Mutating a nanobody against a bacterial DUF7716 domain-containing protein

An aspartate on a helix was the most distinctive residue of this site, a negative charge set among other acidic side chains, a valine and several aromatic rings. It belonged to the target, a bacterial DUF7716 domain-containing protein, and the binder was a 121-residue nanobody. All structures and binding outcomes described here were computed rather than measured.

Target sequence: MRKHQELSLEQIIEQVRVDKLVSDDFCIYGKEDGELRLNSLYWVSAYPDVVEDRDIYPTDVEEQDLQLVYYGEQLIDVLSVALEEKPEASHQDLVEALNYYQQHDSFIKFED

Starting nanobody: DVQLVESGGGLVQAGGSLRLSCAASGFTIRDDTTYWGRQAPGKGREWVSFIGRRRGFKAYASSVKGRFTISRDNAKNTLYLQMNNLKPEDTALYYCAKSNGVFFTFENASWGQGTQVTVSS

Folding the sequences together gives this model.
Amino acid sequence: MRKHQELSLEQIIEQVRVDKLVSDDFCIYGKEDGELRLNSLYWVSAYPDVVEDRDIYPTDVEEQDLQLVYYGEQLIDVLSVALEEKPEASHQDLVEALNYYQQHDSFIKFED
Amino acid sequence: DVQLVESGGGLVQAGGSLRLSCAASGFTIRDDTTYWGRQAPGKGREWVSFIGRRRGFKAYASSVKGRFTISRDNAKNTLYLQMNNLKPEDTALYYCAKSNGVFFTFENASWGQGTQVTVSS
């Protein structure tokens, strides 16, 4: 996924699913660390550096006063499991899966 | 060649514990997301847990959260599943898998042959 851009969560999900990205070296950042929403905008940038067990955000993230929302590695893995369970999952279903994992460290179980 | 070999299955009474191992060769286990899955007779395959690349982010099926723990030993190139407080509904063939791409699918994964876990009531 190309870094240093602003994308909606829907666009991020589509790039991960459709483009079959070969790299997970990105994170998404937002103004608040709350629940993800499909139509919200997120900033795509690099992983934080880790210094003495602390995350040091990329300069472009700090300059915008953004917070880490999702690691690319986790986002891709959660979406992979969700789509194997429900290949026809909607974008909203996938947003629910991402939020469920952040709250529970667990896979969402889709009904029907 | 990529190989994944599971071991540690067996018969155990409800409430008991087992530790499964998955010995990996042909790839470095830290470099790929690796998975535990299971399949009970007459049922579909079910994801149990995964551990992510490098940072090792973990995830669990809600049915096993708090009872099962995934881990890996990078020096031994081995994936583990510690299963505590086992229930009869945990009875299944347990297998490990790795993604052959960034986005995992059953079609593009490498699989072990599995180890049987049977939990008696």
């Amino acid at each position: 996924m190309r870094k240093h851009q602003e994308l909606s969560l829907e666009q991020i999900i589509e790039q991960v699913r459709v483009d079959k990205l070969v790299s997970d070296d990105f994170c998404i950042y937002g103004k608040e660390d709350g629940e993800l929403r499909l139509n919200s905008l997120y900033w795509v940038s690099a992983y934080p550096d880790v210094v003495e067990d602390r995350d040091i955000y990329p300069t472009d993230v700090e300059e915008q006063d953004l917070q880490l929302v999702y690691y690319g590695e986790q986002l891709i893995d959660v979406l992979s499991v969700a789509l194997e369970e429900k290949p026809e999952a909607s974008h909203q279903d996938l947003v629910e899966a991402l939020n469920y994992y952040q709250q529970h460290d667990s896979f969402i179980k889709f009904e029907d | 060649d990529v190989q994944l070999v599971e071991s540690g299955g067996g018969l155990v009474q409800a409430g008991g514990s087992l530790r499964l191992s998955c010995a990996a060769s042909g790839f470095t286990i830290r470099d790929d997301t690796t998975y535990w899955g299971r399949q009970a007779p007459g049922k579909g395959r079910e994801w149990v847990s995964f551990i992510g690349r490098r940072r090792g982010f973990k995830a669990y099926a809600s049915s096993v959260k708090g009872r099962f723990t995934i881990s890996r030993d990078n020096a031994k190139n081995t994936l583990y599943l510690q299963m505590n407080n086992l229930k009869p509904e945990d009875t299944a063939l347990y297998y490990c898998a790795k993604s052959n791409g960034v986005f995992f699918t059953f079609e593009n994964a490498s699989w072990g042959q599995g180890t049987q876990v049977t939990v008696s009531s």

Numbering runs sequentially along each chain, without an antibody scheme. In the starting model, that aspartate, target Asp77, met binder Thr33 in CDR1 and Phe50 and Arg53 in CDR2. Binder Trp47 and Phe50 covered target Val81 and Phe107, while CDR3 lay along the helix from target Ile76 to Glu84. Each candidate carried binder mutations made on the reference, meaning the best design up to that point, and was compared with it.

1. Against the target, the CDR2 candidate p.Arg55Ile/p.Phe57His was predicted to perform better than the starting design. Binder Arg55 had rested against target Tyr47 and Tyr71, whereas Ile55 met Tyr71 and Gln74 and made a backbone hydrogen bond to Glu73. Binder His57 kept the old ring's contacts with target Glu73 and Gln74 and added a hydrogen bond to Asp77, which a phenyl ring cannot offer. Binder Arg54 gained a salt bridge to target Asp25, while binder Arg53 lost its bridge to target Asp77. This comparison could not divide the credit, and both mutations entered the reference.

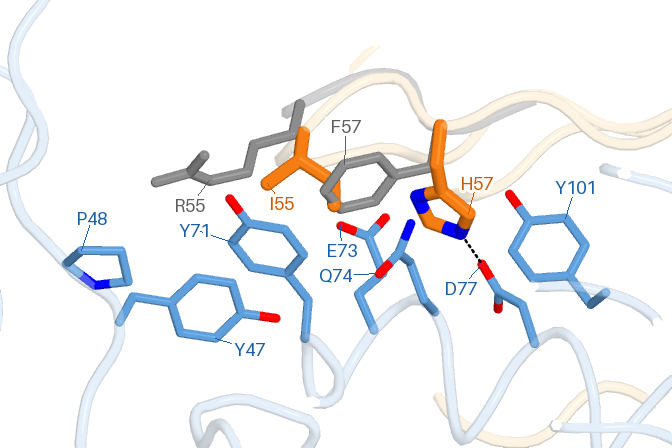
The p.Arg55Ile/p.Phe57His mutations near target Tyr71, Glu73, Gln74 and Asp77, with old side chains in gray, new ones in orange and target residues in blue. In every panel, a dashed line is a polar contact in that particular model; a bond that most other predictions lack is treated as absent in the text.

2. After p.Tyr35Phe/p.Ala59Asp, the binder was expected to hold the target far more loosely than the reference did. Tyr35 in CDR1 had only grazed target Asp77 and Val81, and Ala59 in CDR2 had sat against target Tyr101 and Phe107. The candidate could not be placed reliably, so its contacts were unknown. A carboxylate pressed against aromatic rings on an acidic surface seemed a likely problem, although losing the tyrosine hydroxyl may also have mattered. Neither mutation was kept.

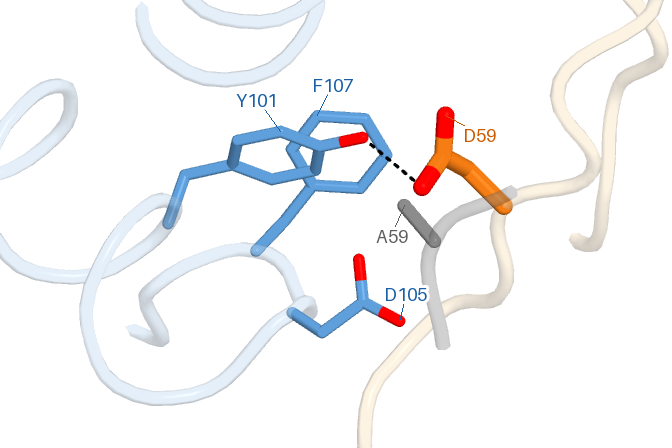
The p.Ala59Asp mutation beside target Tyr101, Asp105 and Phe107.

3. With p.Phe106Asn in CDR3, predicted binding stayed about where it was. Both residues lay against target Glu84 and made a backbone hydrogen bond to it, and the asparagine added further hydrogen bonding there. Elsewhere, binder Phe104 picked up target Val81, and binder Tyr60 lost its backbone pairing with target Phe107. The ring therefore looked dispensable, but the reference was left as it stood.

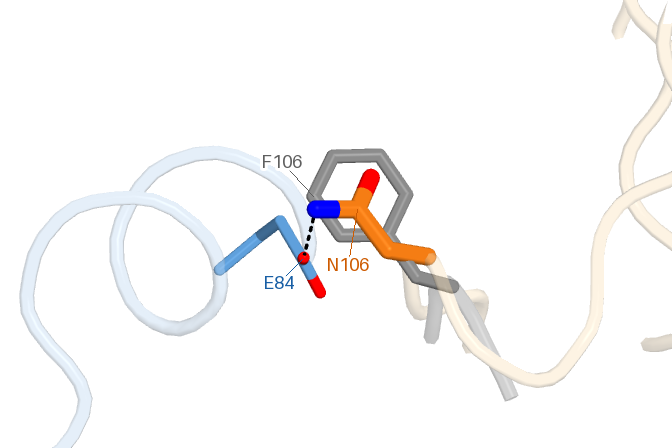
The p.Phe106Asn mutation next to target Glu84.

4. The pair p.Ile55Arg/p.Val102Ala weakened modelled binding. Back in CDR2, Arg55 formed a salt bridge with target Asp55 and still touched Tyr71, but gave up the isoleucine's contacts with Gln74 and Glu73. The bridge from binder Arg54 to target Asp25 also disappeared. In CDR3, Val102 had leaned on target Val22, Asp24 and Ile76, while alanine hardly reached the surface. The new salt bridge apparently did not cover these losses, though neither mutation could be blamed alone. The pair was set aside.

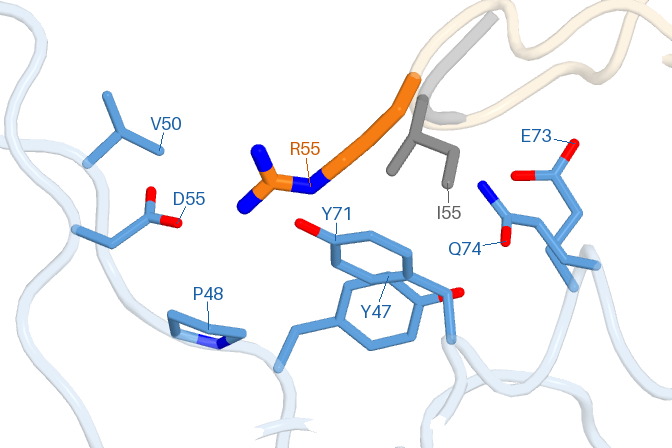
The p.Ile55Arg mutation among target Tyr47, Asp55, Tyr71, Glu73 and Gln74.

5. As a result of p.Val102Leu, computed affinity held roughly steady. The longer CDR3 side chain kept target Val22 and Asp24 and exchanged Ile76 for Ser23. Its extra carbon seemed to shift the contact toward the target loop without improving it, and valine stayed in the reference.

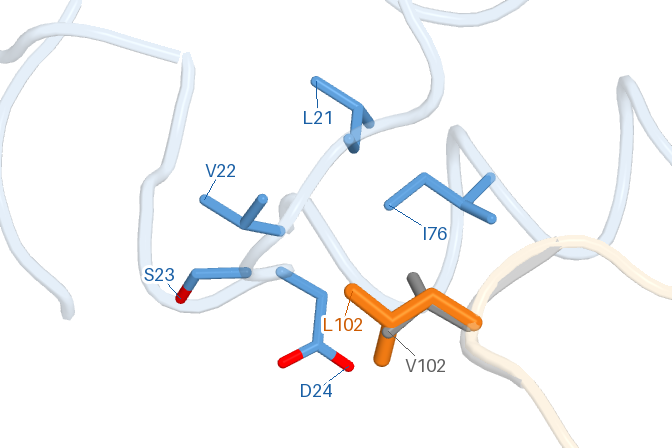
The p.Val102Leu mutation with target Val22, Ser23, Asp24 and Ile76.

6. Against the target, the p.His57Val candidate performed far worse than the reference in the predictions. In CDR2, His57 had fitted against target Glu73 and Gln74 while hydrogen bonding to Asp77. No trustworthy arrangement of the complex emerged with valine. Being short, branched and nonpolar, it probably supplied neither the reach nor the polar partner that suited this spot. Histidine was retained.

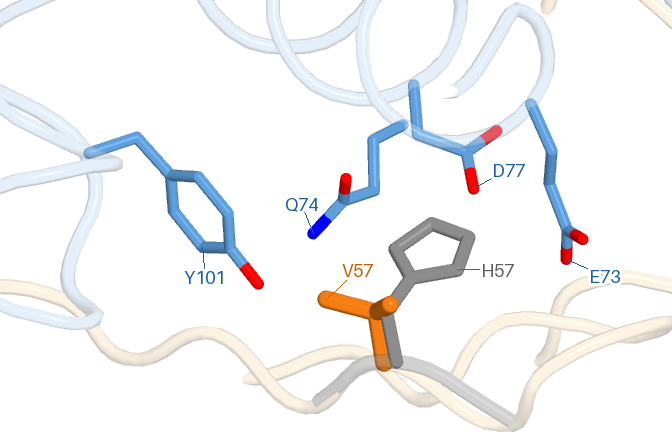
The p.His57Val mutation facing target Glu73, Gln74, Asp77 and Tyr101.

7. After p.Thr33Ser in CDR1, the binder was predicted to grip the target more tightly than the reference did. Threonine had touched target Asp77 and hydrogen bonded to it, whereas serine, smaller by a methyl group, only skimmed Glu73 and Asp77. Binder Phe103 also lost contact with target Leu79. These losses did not explain the gain. Ser33 was carried forward.

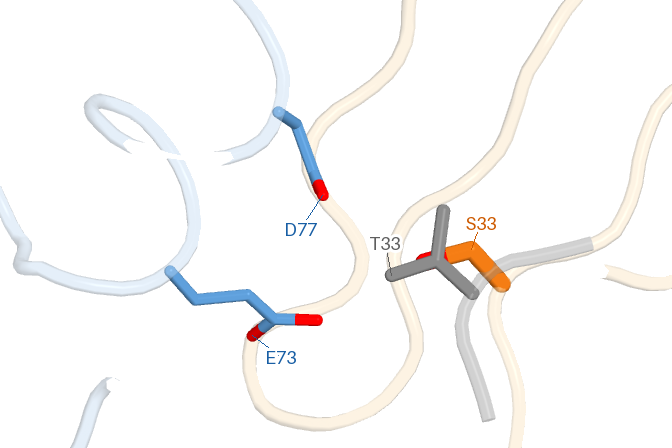
The p.Thr33Ser mutation near target Glu73 and Asp77.

8. With p.His57Phe, predicted binding went down sharply. The phenyl ring lay against target Glu73, Gln74, Asp77 and Tyr101, but the histidine's hydrogen bond to Asp77 was gone. Binder Ser33 now bonded to that aspartate, binder Arg53 touched target Glu73, and binder Arg54 bridged to target Asp24, while framework Trp47 lost target Phe107. Together with the valine result, this suggested that covering the carboxylate was costly unless CDR2 position 57 itself offered it a hydrogen bond. The reference kept His57.

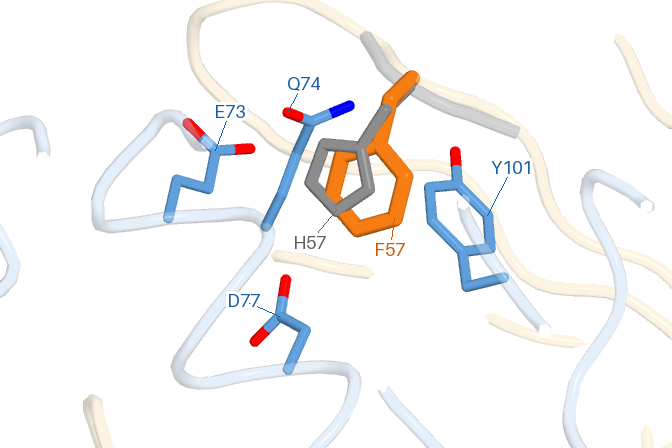
The p.His57Phe mutation amid target Glu73, Gln74, Asp77 and Tyr101.

9. The CDR1 mutation p.Ile29Phe improved computed binding. Neither residue made a lasting contact with the target, so the interface offered no explanation. The larger ring may have helped settle the loop's shape, but that was only a guess. Phe29 joined the reference.

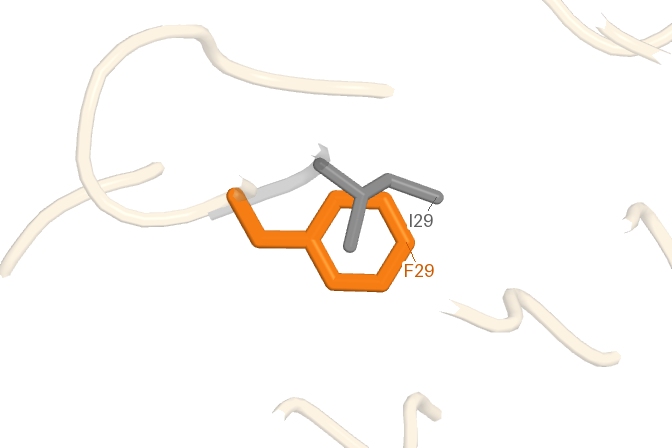
The p.Ile29Phe mutation, with no target residue near enough to be drawn.

10. As a result of p.Ala59Lys/p.Phe103Asn, predicted affinity fell steeply. Ala59 in CDR2 had contacted target Phe107, and Phe103 in CDR3 had lain against target Val16, Lys20 and Ser80. The new complex was too uncertain to read contacts from. Both mutations put polar groups into nonpolar contacts, and either could have done the damage. As in candidate 2, a charged replacement for binder Ala59 was suspect but had not been tested alone. Both were discarded.

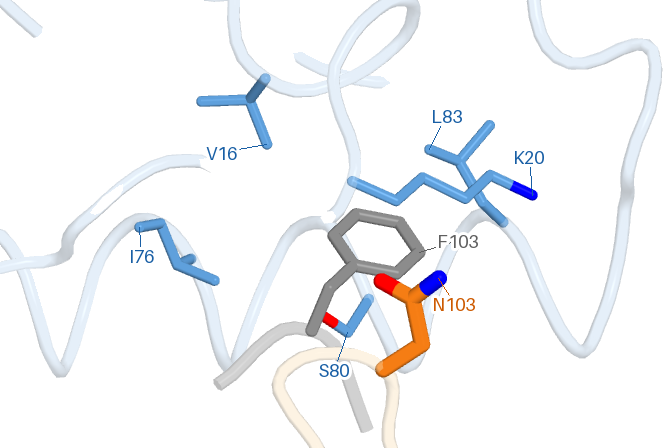
The p.Phe103Asn mutation, laid onto the earlier design's pose, near target Val16, Lys20 and Ser80.

11. Against the target, the p.Phe103Ile candidate was computed to be on par with the reference. Isoleucine gave up the ring's packing against target Val16, Lys20 and Ser80 and merely brushed Ile76 and Ser80. Its CDR3 neighbour Val102 also came away from target Asp24 and Ile76. Such a small effect suggested that these contacts contributed little on balance. The reference did not change.

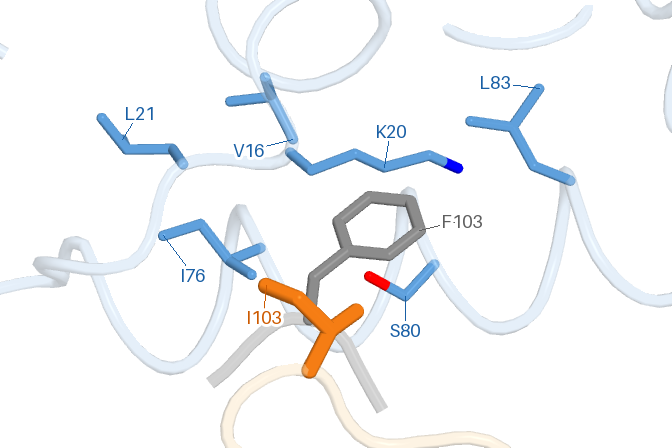
The p.Phe103Ile mutation with target Val16, Lys20, Ile76 and Ser80.

12. After p.Val102Ala/p.Phe103Ile, the modelled binder held the target more tightly than the reference did. In CDR3, Ala102 had no persistent contact where valine had met target Asp24 and Ile76, and Ile103 kept only target Lys20 from the phenylalanine's partners. Since Ile103 alone had been neutral, alanine appeared to make the difference in this setting, although it had been part of a losing pair in candidate 4. The sparser contacts did not reveal why. Both mutations were adopted.

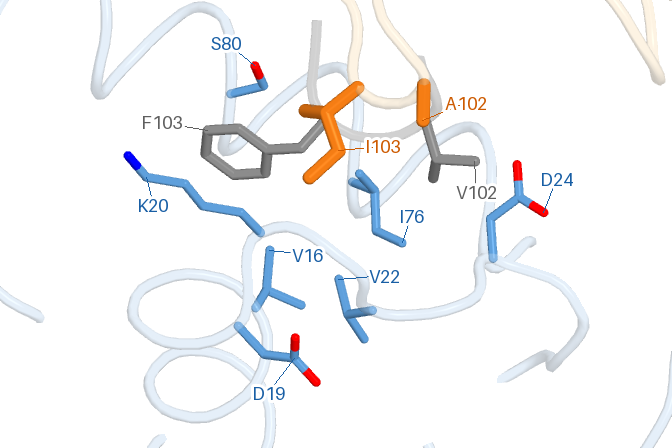
The p.Val102Ala/p.Phe103Ile mutations near target Val16, Lys20, Asp24, Ile76 and Ser80.

13. With p.Thr105Ser in CDR3, expected binding stayed put. Threonine had rested on target Glu84, and serine hydrogen bonded to it instead. Binder Glu107 came into contact with the same glutamate, while binder Phe104 lost its backbone hydrogen bond to target Ser80. The gains and losses plausibly cancelled, and Thr105 remained.

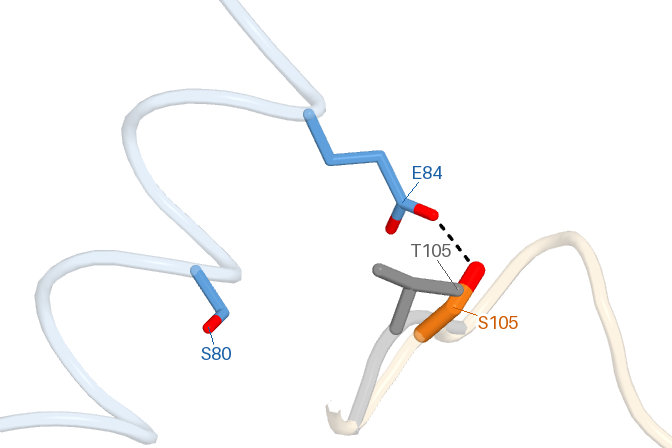
The p.Thr105Ser mutation beside target Ser80 and Glu84.

14. The CDR3 mutation p.Phe104Ser weakened predicted binding. Phenylalanine had covered target Val81 and made a backbone hydrogen bond to Ser80, whereas serine had just a glancing contact with Glu84. Binder Thr105 left that glutamate, and binder Glu107 moved against it. The ring probably both shielded a nonpolar part of the helix and held the loop's backbone in place. Phe104 was kept.

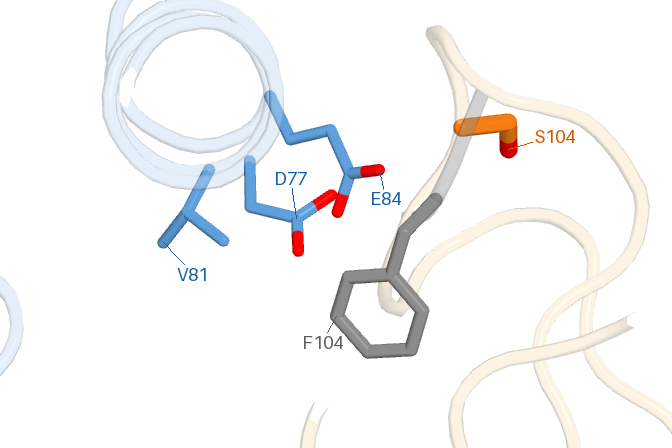
The p.Phe104Ser mutation alongside target Asp77, Val81 and Glu84.

15. As a result of p.Ile55Lys/p.Ile103Trp, computed affinity decreased greatly. In CDR2, Lys55 lay on target Tyr47 and Tyr71, as the original arginine had, and lost Gln74 and the backbone bond to Glu73. Binder Arg54 switched from target Asp25 to Asp24. In CDR3, Trp103 traded target Lys20 for a broad patch of Val16, Arg17, Ile76, Leu79, Ser80 and Leu83, while binder Phe106 left target Val81 and replaced binder Thr105 against target Glu84. The wider coverage may have come at the price of disturbing both loops, but the effects could not be separated. Neither mutation went forward.

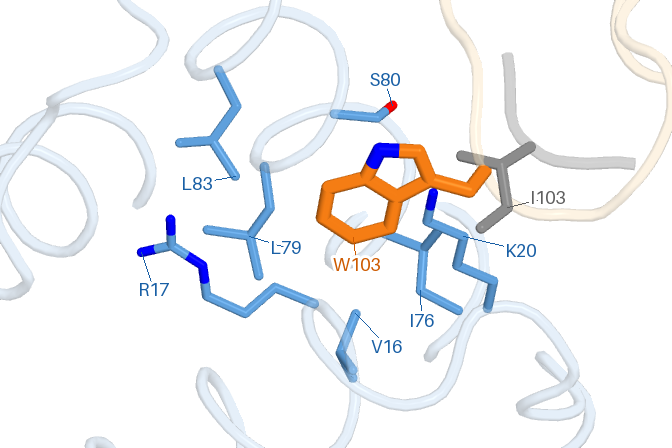
The p.Ile103Trp mutation among target Val16, Arg17, Ile76, Leu79, Ser80 and Leu83.

16. Against the target, the p.Ser33Ala/p.Arg53Ser candidate was predicted to fare far worse than the reference. In CDR2, Arg53 had provided a salt bridge to target Asp24 and a backbone hydrogen bond to Glu73, while its serine replacement scarcely reached Glu73. In CDR1, Ala33 lost only faint contacts with target Glu73 and Asp77. Removing a paired positive charge from this acidic site was the likelier cause, though it was not isolated. The reference stood.

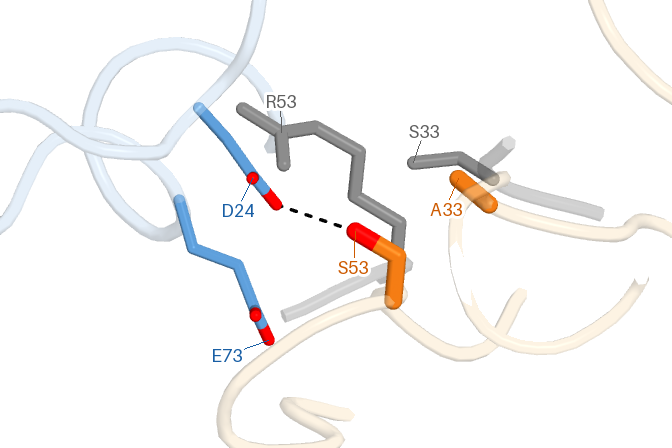
The p.Ser33Ala/p.Arg53Ser mutations near target Asp24 and Glu73, with the old binder laid onto the new pose.

The best design overall was candidate 12, carrying p.Ile29Phe/p.Thr33Ser/p.Arg55Ile/p.Phe57His/p.Val102Ala/p.Phe103Ile. It was predicted to bind far better than the starting nanobody, and its interface was modelled with confidence.

Final nanobody: DVQLVESGGGLVQAGGSLRLSCAASGFTFRDDSTYWGRQAPGKGREWVSFIGRRIGHKAYASSVKGRFTISRDNAKNTLYLQMNNLKPEDTALYYCAKSNGAIFTFENASWGQGTQVTVSS

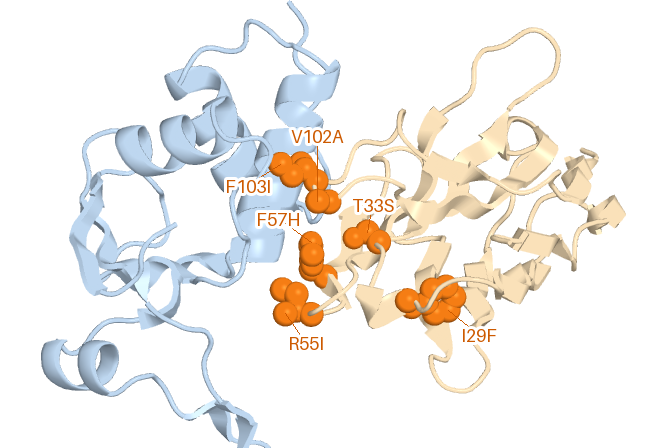
The whole final complex, with the target in pale blue, the binder in pale orange and the side chains that differ from the start as orange spheres.

For this target, the predictions favored a CDR2 that paired up with the acidic surface. The clearest preference was for binder His57, a ring able to hydrogen bond to target Asp77. Binder Arg53 and Arg54 supplied positive partners for target Asp24 and Asp25, and nonpolar binder Ile55 fitted against target Tyr71 and Gln74. Binder Trp47, Phe50 and the small Ala59 gathered around target Phe107, with backbone bonds from binder Lys58 and Tyr60 nearby, although none of these was varied alone.

In CDR3, the predictions favored a large nonpolar Phe104 over target Val81, with the smaller Ala102 and Ile103 taken together. Binder positions 105 and 106 tolerated serine and asparagine beside target Glu84. In CDR1, Phe29 and Ser33 were preferred for reasons the contacts left open.

The models argued against valine or phenylalanine at binder position 57 and serine at 104. On the weaker evidence of paired mutations, they also discouraged a charge at binder position 59, a long basic side chain at 55 and the removal of Arg53. Neither extra positive charge nor broader contact was enough in itself to raise predicted affinity.